# Reshaping a minibinder for a glutaredoxin, round by round

Target, a glutaredoxin from Actinomycetota (possibly one domain of a longer protein): MLDPDRYDQQAIEIVFVTSPRCHFCRDASELLEDLGDPYALNVREVALESVEGVAIASRFRVPFPPVLLIDGNYFGHGRISRRKLTKALDAIVGAEVAK

Starting binder, an 88-residue minibinder: SEASEMKELINAATYAIMDVIGEGDDDEYQYKVKKVAKKLVKKVKKEFEEEEGLPASNIDKFYKYFKKVAKKNKDYIKKLIKDAKVDD

This is the structural model for those sequences.
């Protein structure tokens, strides 16, 4: 019988762009940590002032950090909604199961 | 640089308004909040420096001060956010 957790083992790639004086970054970090239990997440933190961070913020025209990418796609910035993030992750998991 | 400091102050002001008023979390709403923060930041910076006797480079205290200002001017700032235009 298939292990139900097997479908949750396909890691979702998260790019999490932060800066040192970002008041919403701790909230977003704690949310990502919490979601690491029900979802398989690979979270890579990127400094906003790094070359990669500047490129991400410029490409998606992000006005202020944090920035969250899911599997390379822009998700959101600033205040990150648990409800919206969970919905996006559920959609990804649902799409993988349907394949 | 002074331009870099101003960007940090605008971001701190944006976070402060979002904390006190924050009626939305979508990109359009948060963009409007930043536009309002940019409008207010220079005046609040001057008031902070005069009142607290601290440079605005003390970002954490500036953020906390801005929250007090937002609380006292909640209805005014809500109106500024609603009136802010969304650019492409």
């Amino acid at each position: 019988m298939l292990d139900p957790d097997r479908y949750d083992q396909q890691a979702i790639e998260i790019v999490f762009v932060t800066s040192p004086r970002c008041h919403f970054c701790r909230d977003a970090s704690e949310l990502l940590e919490d979601l690491g239990d029900p979802y398989a997440l690979n979270v890579r933190e990127v400094a906003l002032e790094s070359v990669e961070g500047v490129a991400i913020a410029s490409r998606f025209r992000v006005p202020f950090p944090p920035v969250l990418l899911i599997d390379g796609n822009y998700f959101g910035h600033g205040r990150i909604s648990r409800r919206k993030l969970t919905k996006a992750l559920d959609a990804i998991v649902g799409a993988e199961v349907a394949k | 640089s002074e331009a870099s400091e101003m960007k940090e102050l605008i971001n701190a002001a944006t976070y402060a308004i979002m904390d006190v008023i924050g009626e939305g979390d979508d990109d359009e709403y948060q963009y409007k909040v930043k536009k309002v923060a940019k409008k207010l930041v220079k005046k609040v910076k001057k008031e902070f420096e005069e009142e607290e006797g601290l440079p605005a480079s003390n970002i954490d205290k500036f953020y906390k001060y801005f929250k007090k200002v937002a609380k006292k001017n909640k209805d005014y700032i809500k109106k500024l956010i609603k009136d802010a235009k969304v650019d492409d």

Glutaredoxins are small redox enzymes, and the Cys-His-Phe-Cys stretch here (Cys22 to Cys25) matches their classic active-site motif. The binder covers this corner of the target. Around it lie Arg21, His23 and Phe24, a loop with Pro63, Phe64 and Pro65, and a strand region with Tyr74, His77 and Arg79. The site is greasy and aromatic in the middle, with positive charge around it.

Three binder helices meet this surface. Helix 1 brings Glu8, Thr14, Tyr15 and Met18, helix 2 brings Asp27, Gln30 and Lys34, and helix 3 adds Ile59 and Tyr63.

Every structure and every outcome below is computed: a structure prediction model's interface score, not a lab assay, decides how each variant fares. Each round is compared with the best design so far, and its substitutions are kept only if the variant is predicted to do better.

## Round 1: Met18→Phe

Met18 sits on helix 1, where it packs against the target's Phe24 and Arg79 and makes a hydrogen bond to Arg79 through its own backbone. Phe swaps a flexible side chain for a rigid aromatic ring.

Here's what Met18→Phe is predicted to do to this binder: it lowers affinity. The model finds no reliable placement for the variant, so its contacts can't be read. Perhaps the bulkier, stiffer ring fits less easily here. Met18 stays.

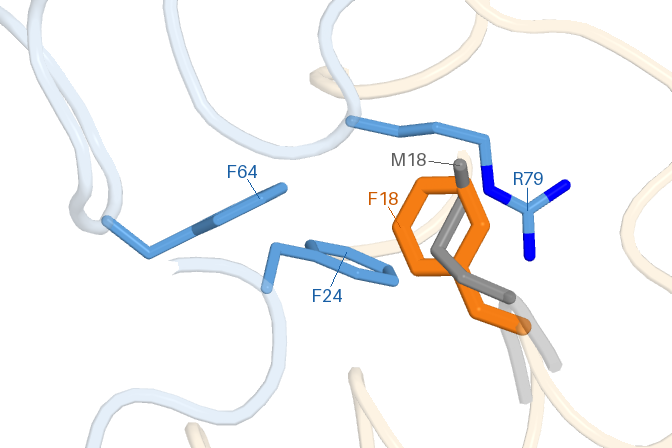
Met18→Phe, with the old side chain in gray, the new one in orange and the target's Phe24, Phe64 and Arg79 in blue. Throughout, dashed lines are the polar contacts of just the one model drawn; the text goes by what most predictions agree on, which may be fewer bonds.

## Round 2: Lys35→Arg

Lys35 is on helix 2 but has no lasting contact with the target. Arg keeps the positive charge.

Lys35→Arg in the binder is expected to leave affinity for the target roughly intact. Arg35 finds no lasting partner either, though the binder's Tyr31 now hydrogen-bonds to the backbone of the target's Arg61. A like-for-like charge swap away from the contacts plausibly changes little. Lys35 stays.

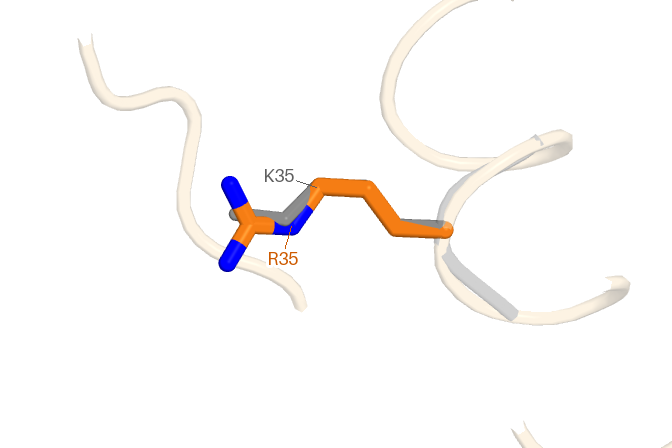
Lys35→Arg, with no target residue close enough to be drawn.

## Round 3: Asn11→Ile, Thr14→Met, Asp19→Tyr, Asp60→Asn

Three of these positions are on helix 1. Asn11 lightly brushes the target's Pro63, Phe64 and Pro65, Thr14 packs on Phe64, and Asp19 packs on Phe24. Asp60, on helix 3, grazes His23. Together the substitutions add bulk and remove two negative charges.

The foursome leaves the binder a far weaker binder, according to the prediction. The model can't place the variant with confidence, so the contacts offer no explanation and no single substitution can be blamed. All four original residues stay.

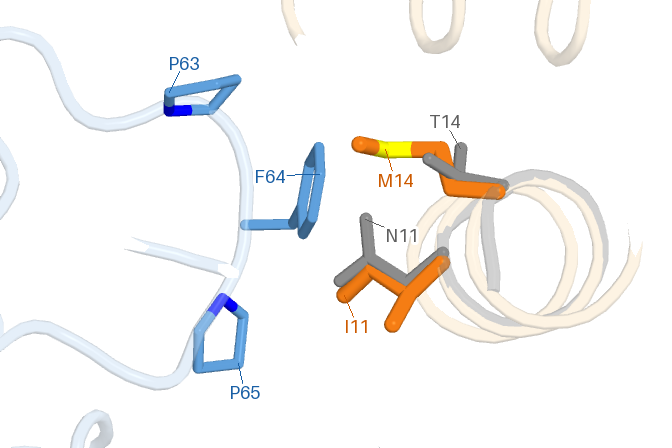
Asn11→Ile and Thr14→Met, with the variant laid onto the earlier design's pose, beside the target's Pro63, Phe64 and Pro65.

## Round 4: Met18→Ile, Ile59→Leu, Asp60→Asn, Tyr63→His

Met18 holds its place against Phe24 and Arg79. On helix 3, Ile59 packs on the target's Arg21, Asp60 skims His23, and Tyr63 packs on His23. The new residues are a branched Ile, a Leu of similar size, a neutral Asn and a smaller ring.

Of the two, the best design so far and this variant, the better predicted binder of the target is the best design so far, by a wide margin. Again there is no trustworthy pose, so the cause stays open. The design carries forward unchanged.

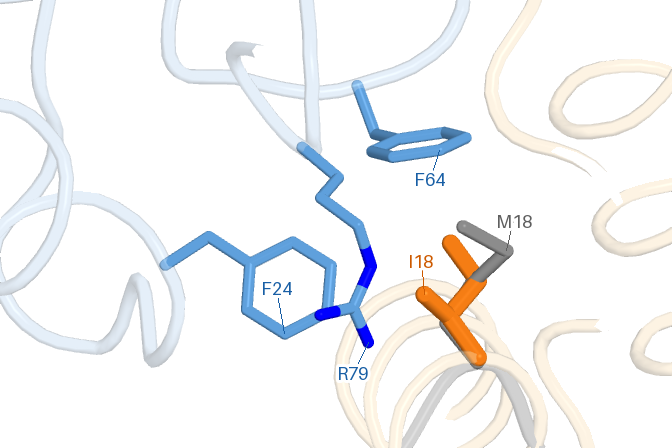
Met18→Ile, with the variant laid onto the earlier design's pose, beside the target's Phe24, Phe64 and Arg79.

## Round 5: Asp19→Asn, Asp25→Ala, Asp27→Glu, Lys34→Met

Asp19 packs on Phe24. Asp25, in the loop after helix 1, packs on Arg79 and forms a salt bridge with the target's Lys84. Asp27, on helix 2, hydrogen-bonds to Tyr74 and His77. Lys34, also on helix 2, packs on Pro63 and Phe64 and hydrogen-bonds to the backbone of Pro63.

Entry note: this four-way variant is predicted to bind the target about as tightly as the best design so far. Ala25 loses the salt bridge but still packs on Arg79. Glu27 keeps both hydrogen-bonding partners, and Met34 keeps its packing without the hydrogen bond. Losses and surviving contacts may roughly balance. None of the four is carried forward.

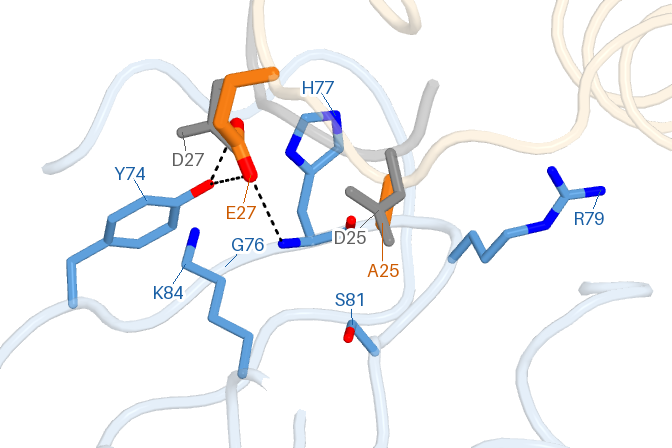
Asp27→Glu and Asp25→Ala beside the target's Tyr74, Gly76, His77, Arg79, Ser81 and Lys84.

## Round 6: Tyr15→Arg, Asp25→Glu, Asp27→Asn, Tyr63→Gln

Tyr15, on helix 1, packs on Cys22, His23, Phe24 and Phe64 and hydrogen-bonds to the backbone of Pro65. Tyr63 packs on His23. Both aromatic rings go in this round, while Asp25 gets longer and Asp27 loses its charge.

For this variant, the predicted strength of binding shrinks dramatically. No dependable pose emerges. Losing two rings from an aromatic site is a plausible cause, but the round can't separate them from the other substitutions. The earlier residues remain.

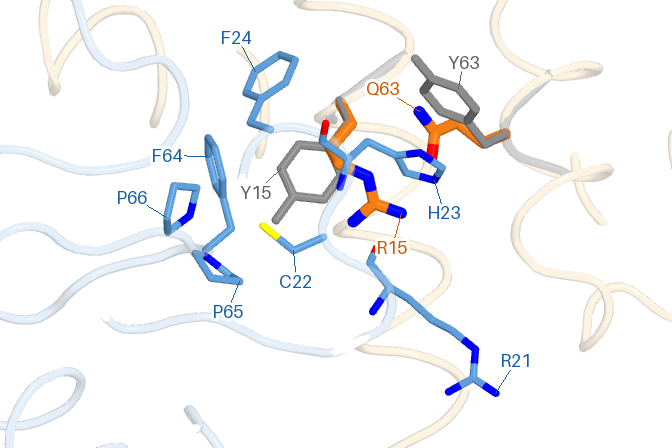
Tyr15→Arg and Tyr63→Gln, with the variant laid onto the earlier design's pose, beside the target's Arg21, Cys22, His23, Phe24, Phe64, Pro65 and Pro66.

## Round 7: Lys34→His

This round returns to Lys34 alone, with its packing on Pro63 and Phe64 and its hydrogen bond to the Pro63 backbone. His is shorter and carries a flat aromatic ring.

Here's what Lys34→His is predicted to do to this binder: it raises affinity, and by a lot. The hydrogen bond disappears but the packing on Pro63 and Phe64 remains. Met18 now also packs on Phe64, and Tyr31 hydrogen-bonds to the backbone of Arg61. An aromatic ring probably suits this proline and phenylalanine surface better than a long charged chain. His34 is carried forward.

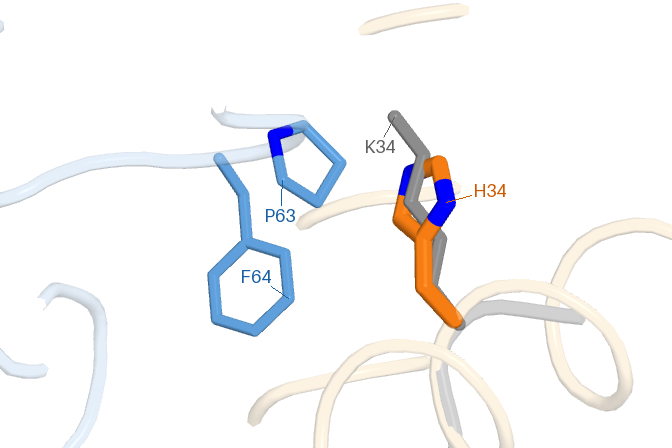
Lys34→His beside the target's Pro63 and Phe64.

## Round 8: Tyr31→Arg

Tyr31, on helix 2, packs on the target's Pro63 and His77 and hydrogen-bonds to the backbone of Arg61. Arg trades the ring for a long, positively charged chain.

Tyr31→Arg in the binder is expected to lower affinity for the target. Arg31 hydrogen-bonds to the backbones of Phe60 and Arg61 and still packs on Pro63, but its contact with His77 is gone. Met18 also loses Phe64. The missing aromatic packing may outweigh the extra hydrogen bond. Tyr31 stays.

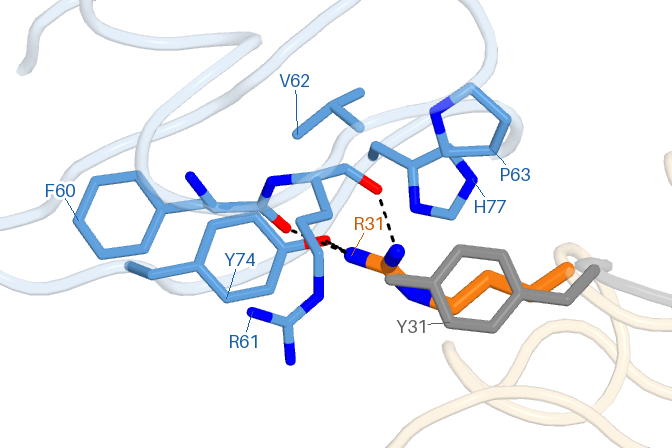
Tyr31→Arg beside the target's Phe60, Arg61, Val62, Pro63, Tyr74 and His77.

## Round 9: Asn11→Ala, Thr14→Ile, Met18→Phe, Tyr31→His

Asn11 only grazes the Pro63 to Pro65 loop. Thr14 packs on Phe64, Met18 on Phe24, Phe64 and Arg79, and Tyr31 on Pro63 and His77.

This combination leaves the binder a far weaker binder, the model predicts. Ile14 still reaches Phe64, and Phe18 still reaches Phe24 and Arg79, but the backbone hydrogen bond at position 18 is lost. Tyr15, itself unchanged, gives up Phe64 and the Pro65 backbone. The disturbance around Tyr15 may matter most, though the round can't prove it. Nothing is carried forward.

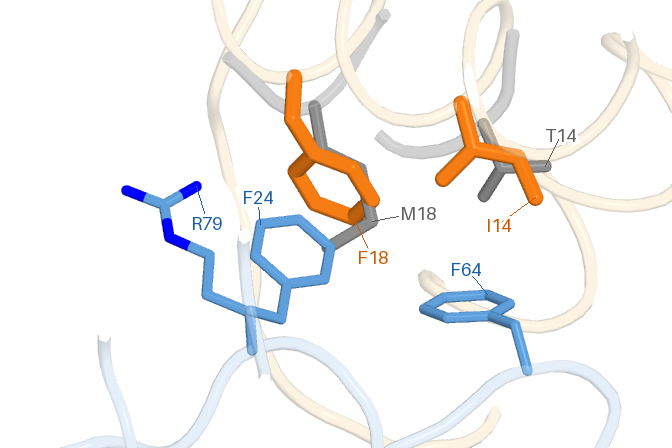
Met18→Phe and Thr14→Ile beside the target's Phe24, Phe64 and Arg79.

## Round 10: Glu8→Lys

Glu8, on helix 1, packs on the target's Arg21 and forms a salt bridge with it. Lys reverses the charge.

Of the two, the best design so far and the Glu8→Lys variant, the better predicted binder of the target is the best design so far. Lys8 has no lasting contact, which fits two positive charges repelling each other. Glu8 stays.

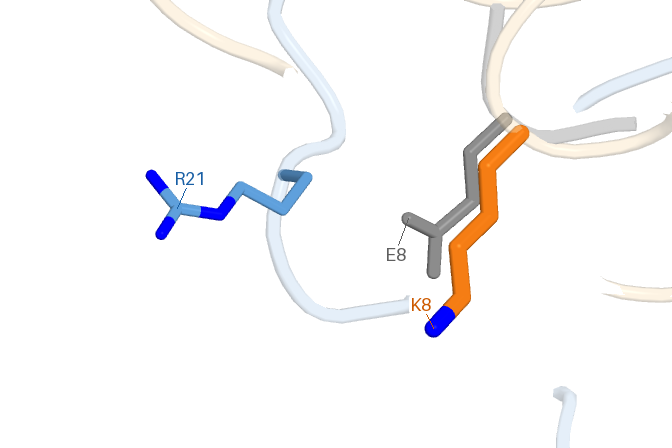
Glu8→Lys beside the target's Arg21.

## Round 11: Ser4→Glu, Thr14→Gly, Tyr31→Arg, His34→Ala

Ser4, near the start of helix 1, has no lasting contact. Thr14 packs on Phe64, Tyr31 on Pro63 and His77, and His34 on Pro63 and Phe64.

Entry note: this variant is predicted to bind the target less tightly than the best design so far. Glu4 finds no partner and Gly14 touches nothing. Arg31 repeats its earlier pattern of contacts, and Ala34 keeps some packing. Trimming side chains over a greasy surface is a likely cost, shared in unknown proportions. All four originals stay.

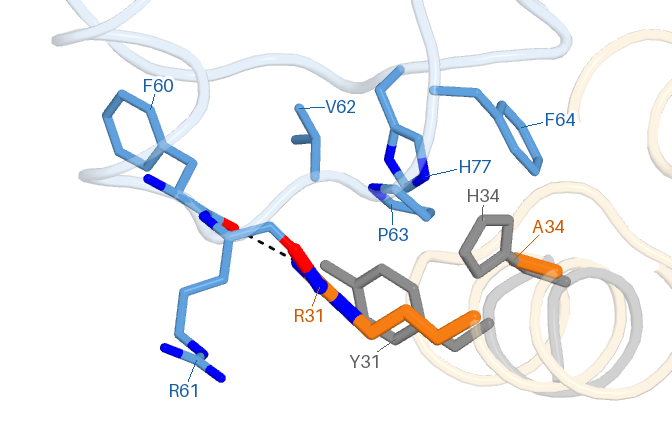
Tyr31→Arg and His34→Ala beside the target's Phe60, Arg61, Val62, Pro63, Phe64 and His77.

## Round 12: Asp87→Asn

Asp87 lies in the tail, away from the target. Asn removes its charge at nearly the same size.

For the Asp87→Asn variant, the predicted strength of binding essentially persists. Neither residue has a lasting contact, which probably explains the small effect. Asp87 stays.

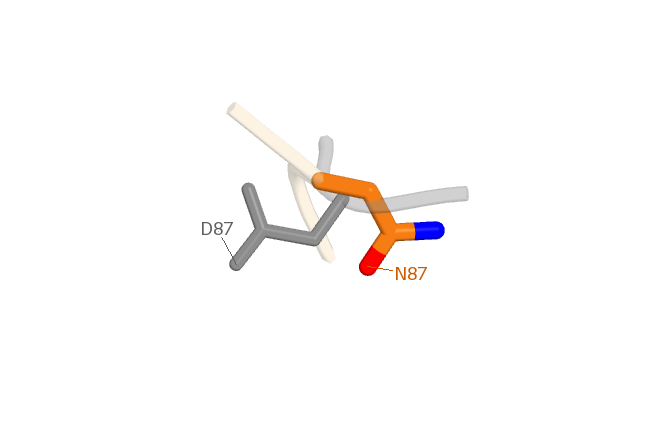
Asp87→Asn, with no target residue close enough to be drawn.

## Round 13: Thr14→Leu, Tyr15→Gln, Tyr31→Trp, Tyr63→Arg

Here Thr14 gains greasy bulk beside Phe64, and Tyr15 gives up its ring at the center of the site. Tyr31 gets a larger ring, and Tyr63 swaps its ring against His23 for a positive charge.

Here's what the set is predicted to do to this binder: it lowers affinity severely. Leu14 packs on both Phe24 and Phe64, yet Gln15 keeps only His23 and Phe24, Trp31 keeps only Pro63, and Arg63 touches nothing lasting. The lost aromatic contacts plausibly outweigh Leu14's gain. The design is unchanged.

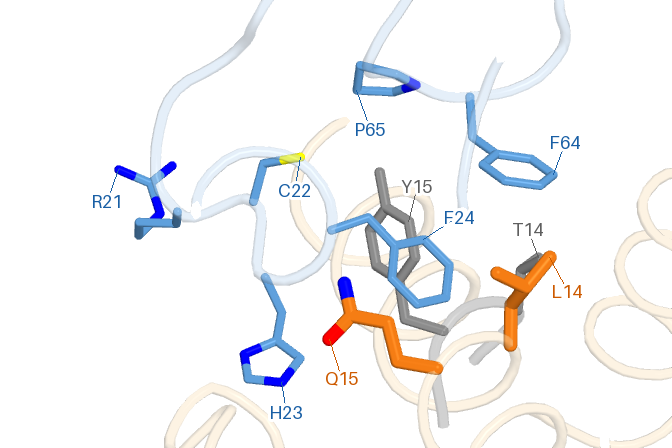
Tyr15→Gln and Thr14→Leu beside the target's Arg21, Cys22, His23, Phe24, Phe64 and Pro65.

## Round 14: Glu2→Lys

Glu2 sits at the start of helix 1 with no lasting contact. Lys reverses its charge.

Glu2→Lys in the binder is expected to leave affinity for the target about the same. Lys2 finds no partner either, so the charge probably has little to act on. Glu2 stays.

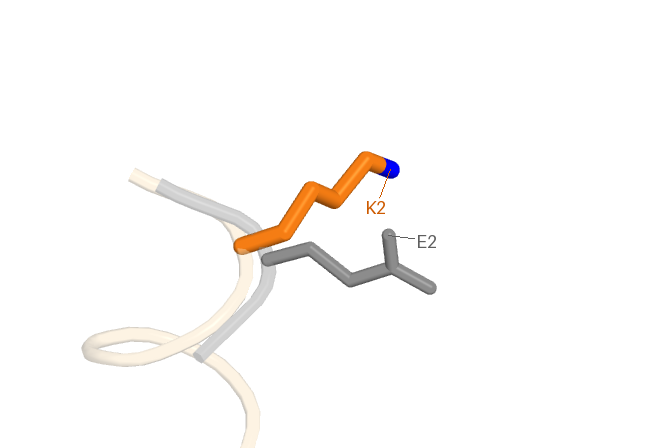
Glu2→Lys, with no target residue close enough to be drawn.

## Round 15: Ser4→Lys, Asp25→Asn, Tyr31→Arg, Val86→Ala

Ser4 and Val86, the latter in the tail, have no lasting contacts. Asp25 packs on Arg79 and pairs with Lys84, and Tyr31 packs on Pro63 and His77.

This quartet leaves the binder a stronger binder, by prediction. Lys4 forms a salt bridge with the target's Glu49, and Asn25 keeps its packing on Arg79 without the salt bridge. Arg31 only grazes Arg61 and Pro63, and Asp27 loses His77. The new opposite-charge pair may help pay for those losses, but no substitution is isolated. All four are carried forward.

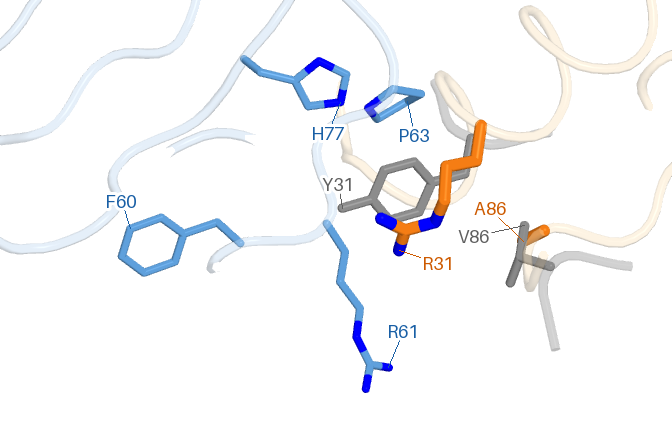
Tyr31→Arg and Val86→Ala beside the target's Phe60, Arg61, Pro63 and His77.

## Round 16: Lys4→Arg, Tyr15→Leu, Gly22→Pro, His34→Ile

Lys4 holds its salt bridge with Glu49, and Tyr15 its central aromatic place. Gly22, in the loop after helix 1, brushes Arg79, and His34 packs on Pro63 and Phe64. Arg keeps the charge, Leu and Ile are greasy but not aromatic, and Pro stiffens the loop.

Of the two, the best design so far and this variant, the better predicted binder of the target is clearly the best design so far. Without a confident pose, the contacts can't say why. None of the four is kept.

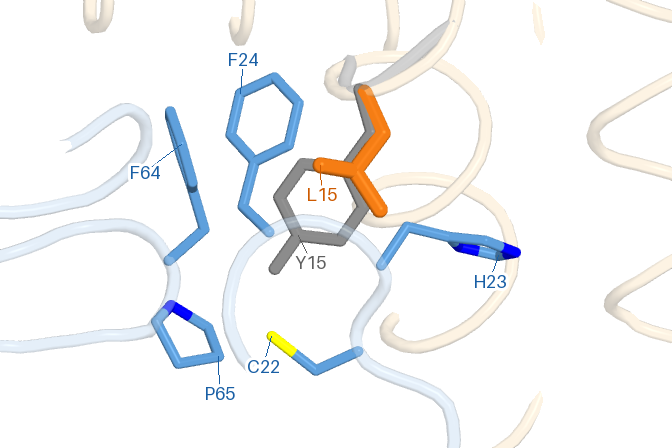
Tyr15→Leu, with the variant laid onto the earlier design's pose, beside the target's Cys22, His23, Phe24, Phe64 and Pro65.

## The final design

The overall best is the round 15 design. It differs from the start by Ser4→Lys, Asp25→Asn, Tyr31→Arg, Lys34→His and Val86→Ala, and is predicted to bind far better than the starting binder.

Final binder: SEAKEMKELINAATYAIMDVIGEGNDDEYQRKVHKVAKKLVKKVKKEFEEEEGLPASNIDKFYKYFKKVAKKNKDYIKKLIKDAKADD

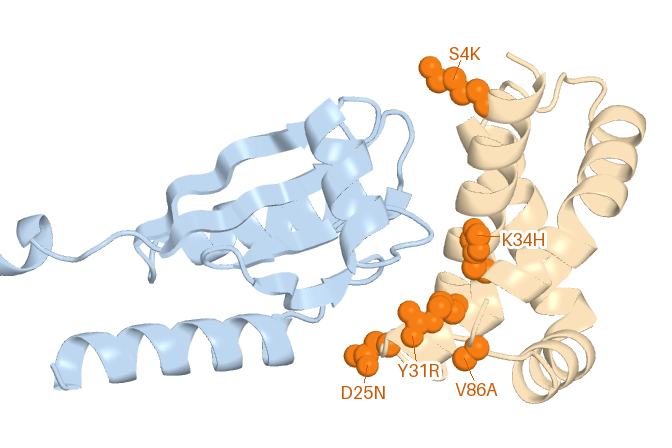
The whole final complex, with the target in pale blue, the binder in pale orange and the side chains that differ from the start as orange spheres.

## What this target wants from a binder

The predictions favor an aromatic residue at the center. Tyr15 covers Cys22, His23, Phe24 and Phe64, and all three variants that replace it fare far worse, though always alongside other substitutions. Tyr63, against His23, shows the same pattern with the same doubt.

At position 34, His facing Pro63 and Phe64 has the clearest support, because it was tested alone. Met18 also looks worth keeping: Phe alone is predicted to be worse, and Phe or Ile in combination far worse. Thr14 is less certain, since its replacements all appear in losing groups.

Charge should answer charge. An acidic residue at position 8 suits Arg21, and reversing it alone is predicted to hurt. A basic residue at position 4 can reach Glu49, although its benefit was never isolated. The salt bridge from position 25 to Lys84 appears dispensable, since variants without it can hold level or improve.

Position 31 calls for caution: Arg is predicted to hurt alone, yet it belongs to the final design. Its effect may depend on its neighbors. Positions 2, 35 and 87 lie outside the contacts, and single changes there are predicted to matter little. What the predictions most disfavor is stripping away the central aromatic rings or placing positive charge against Arg21.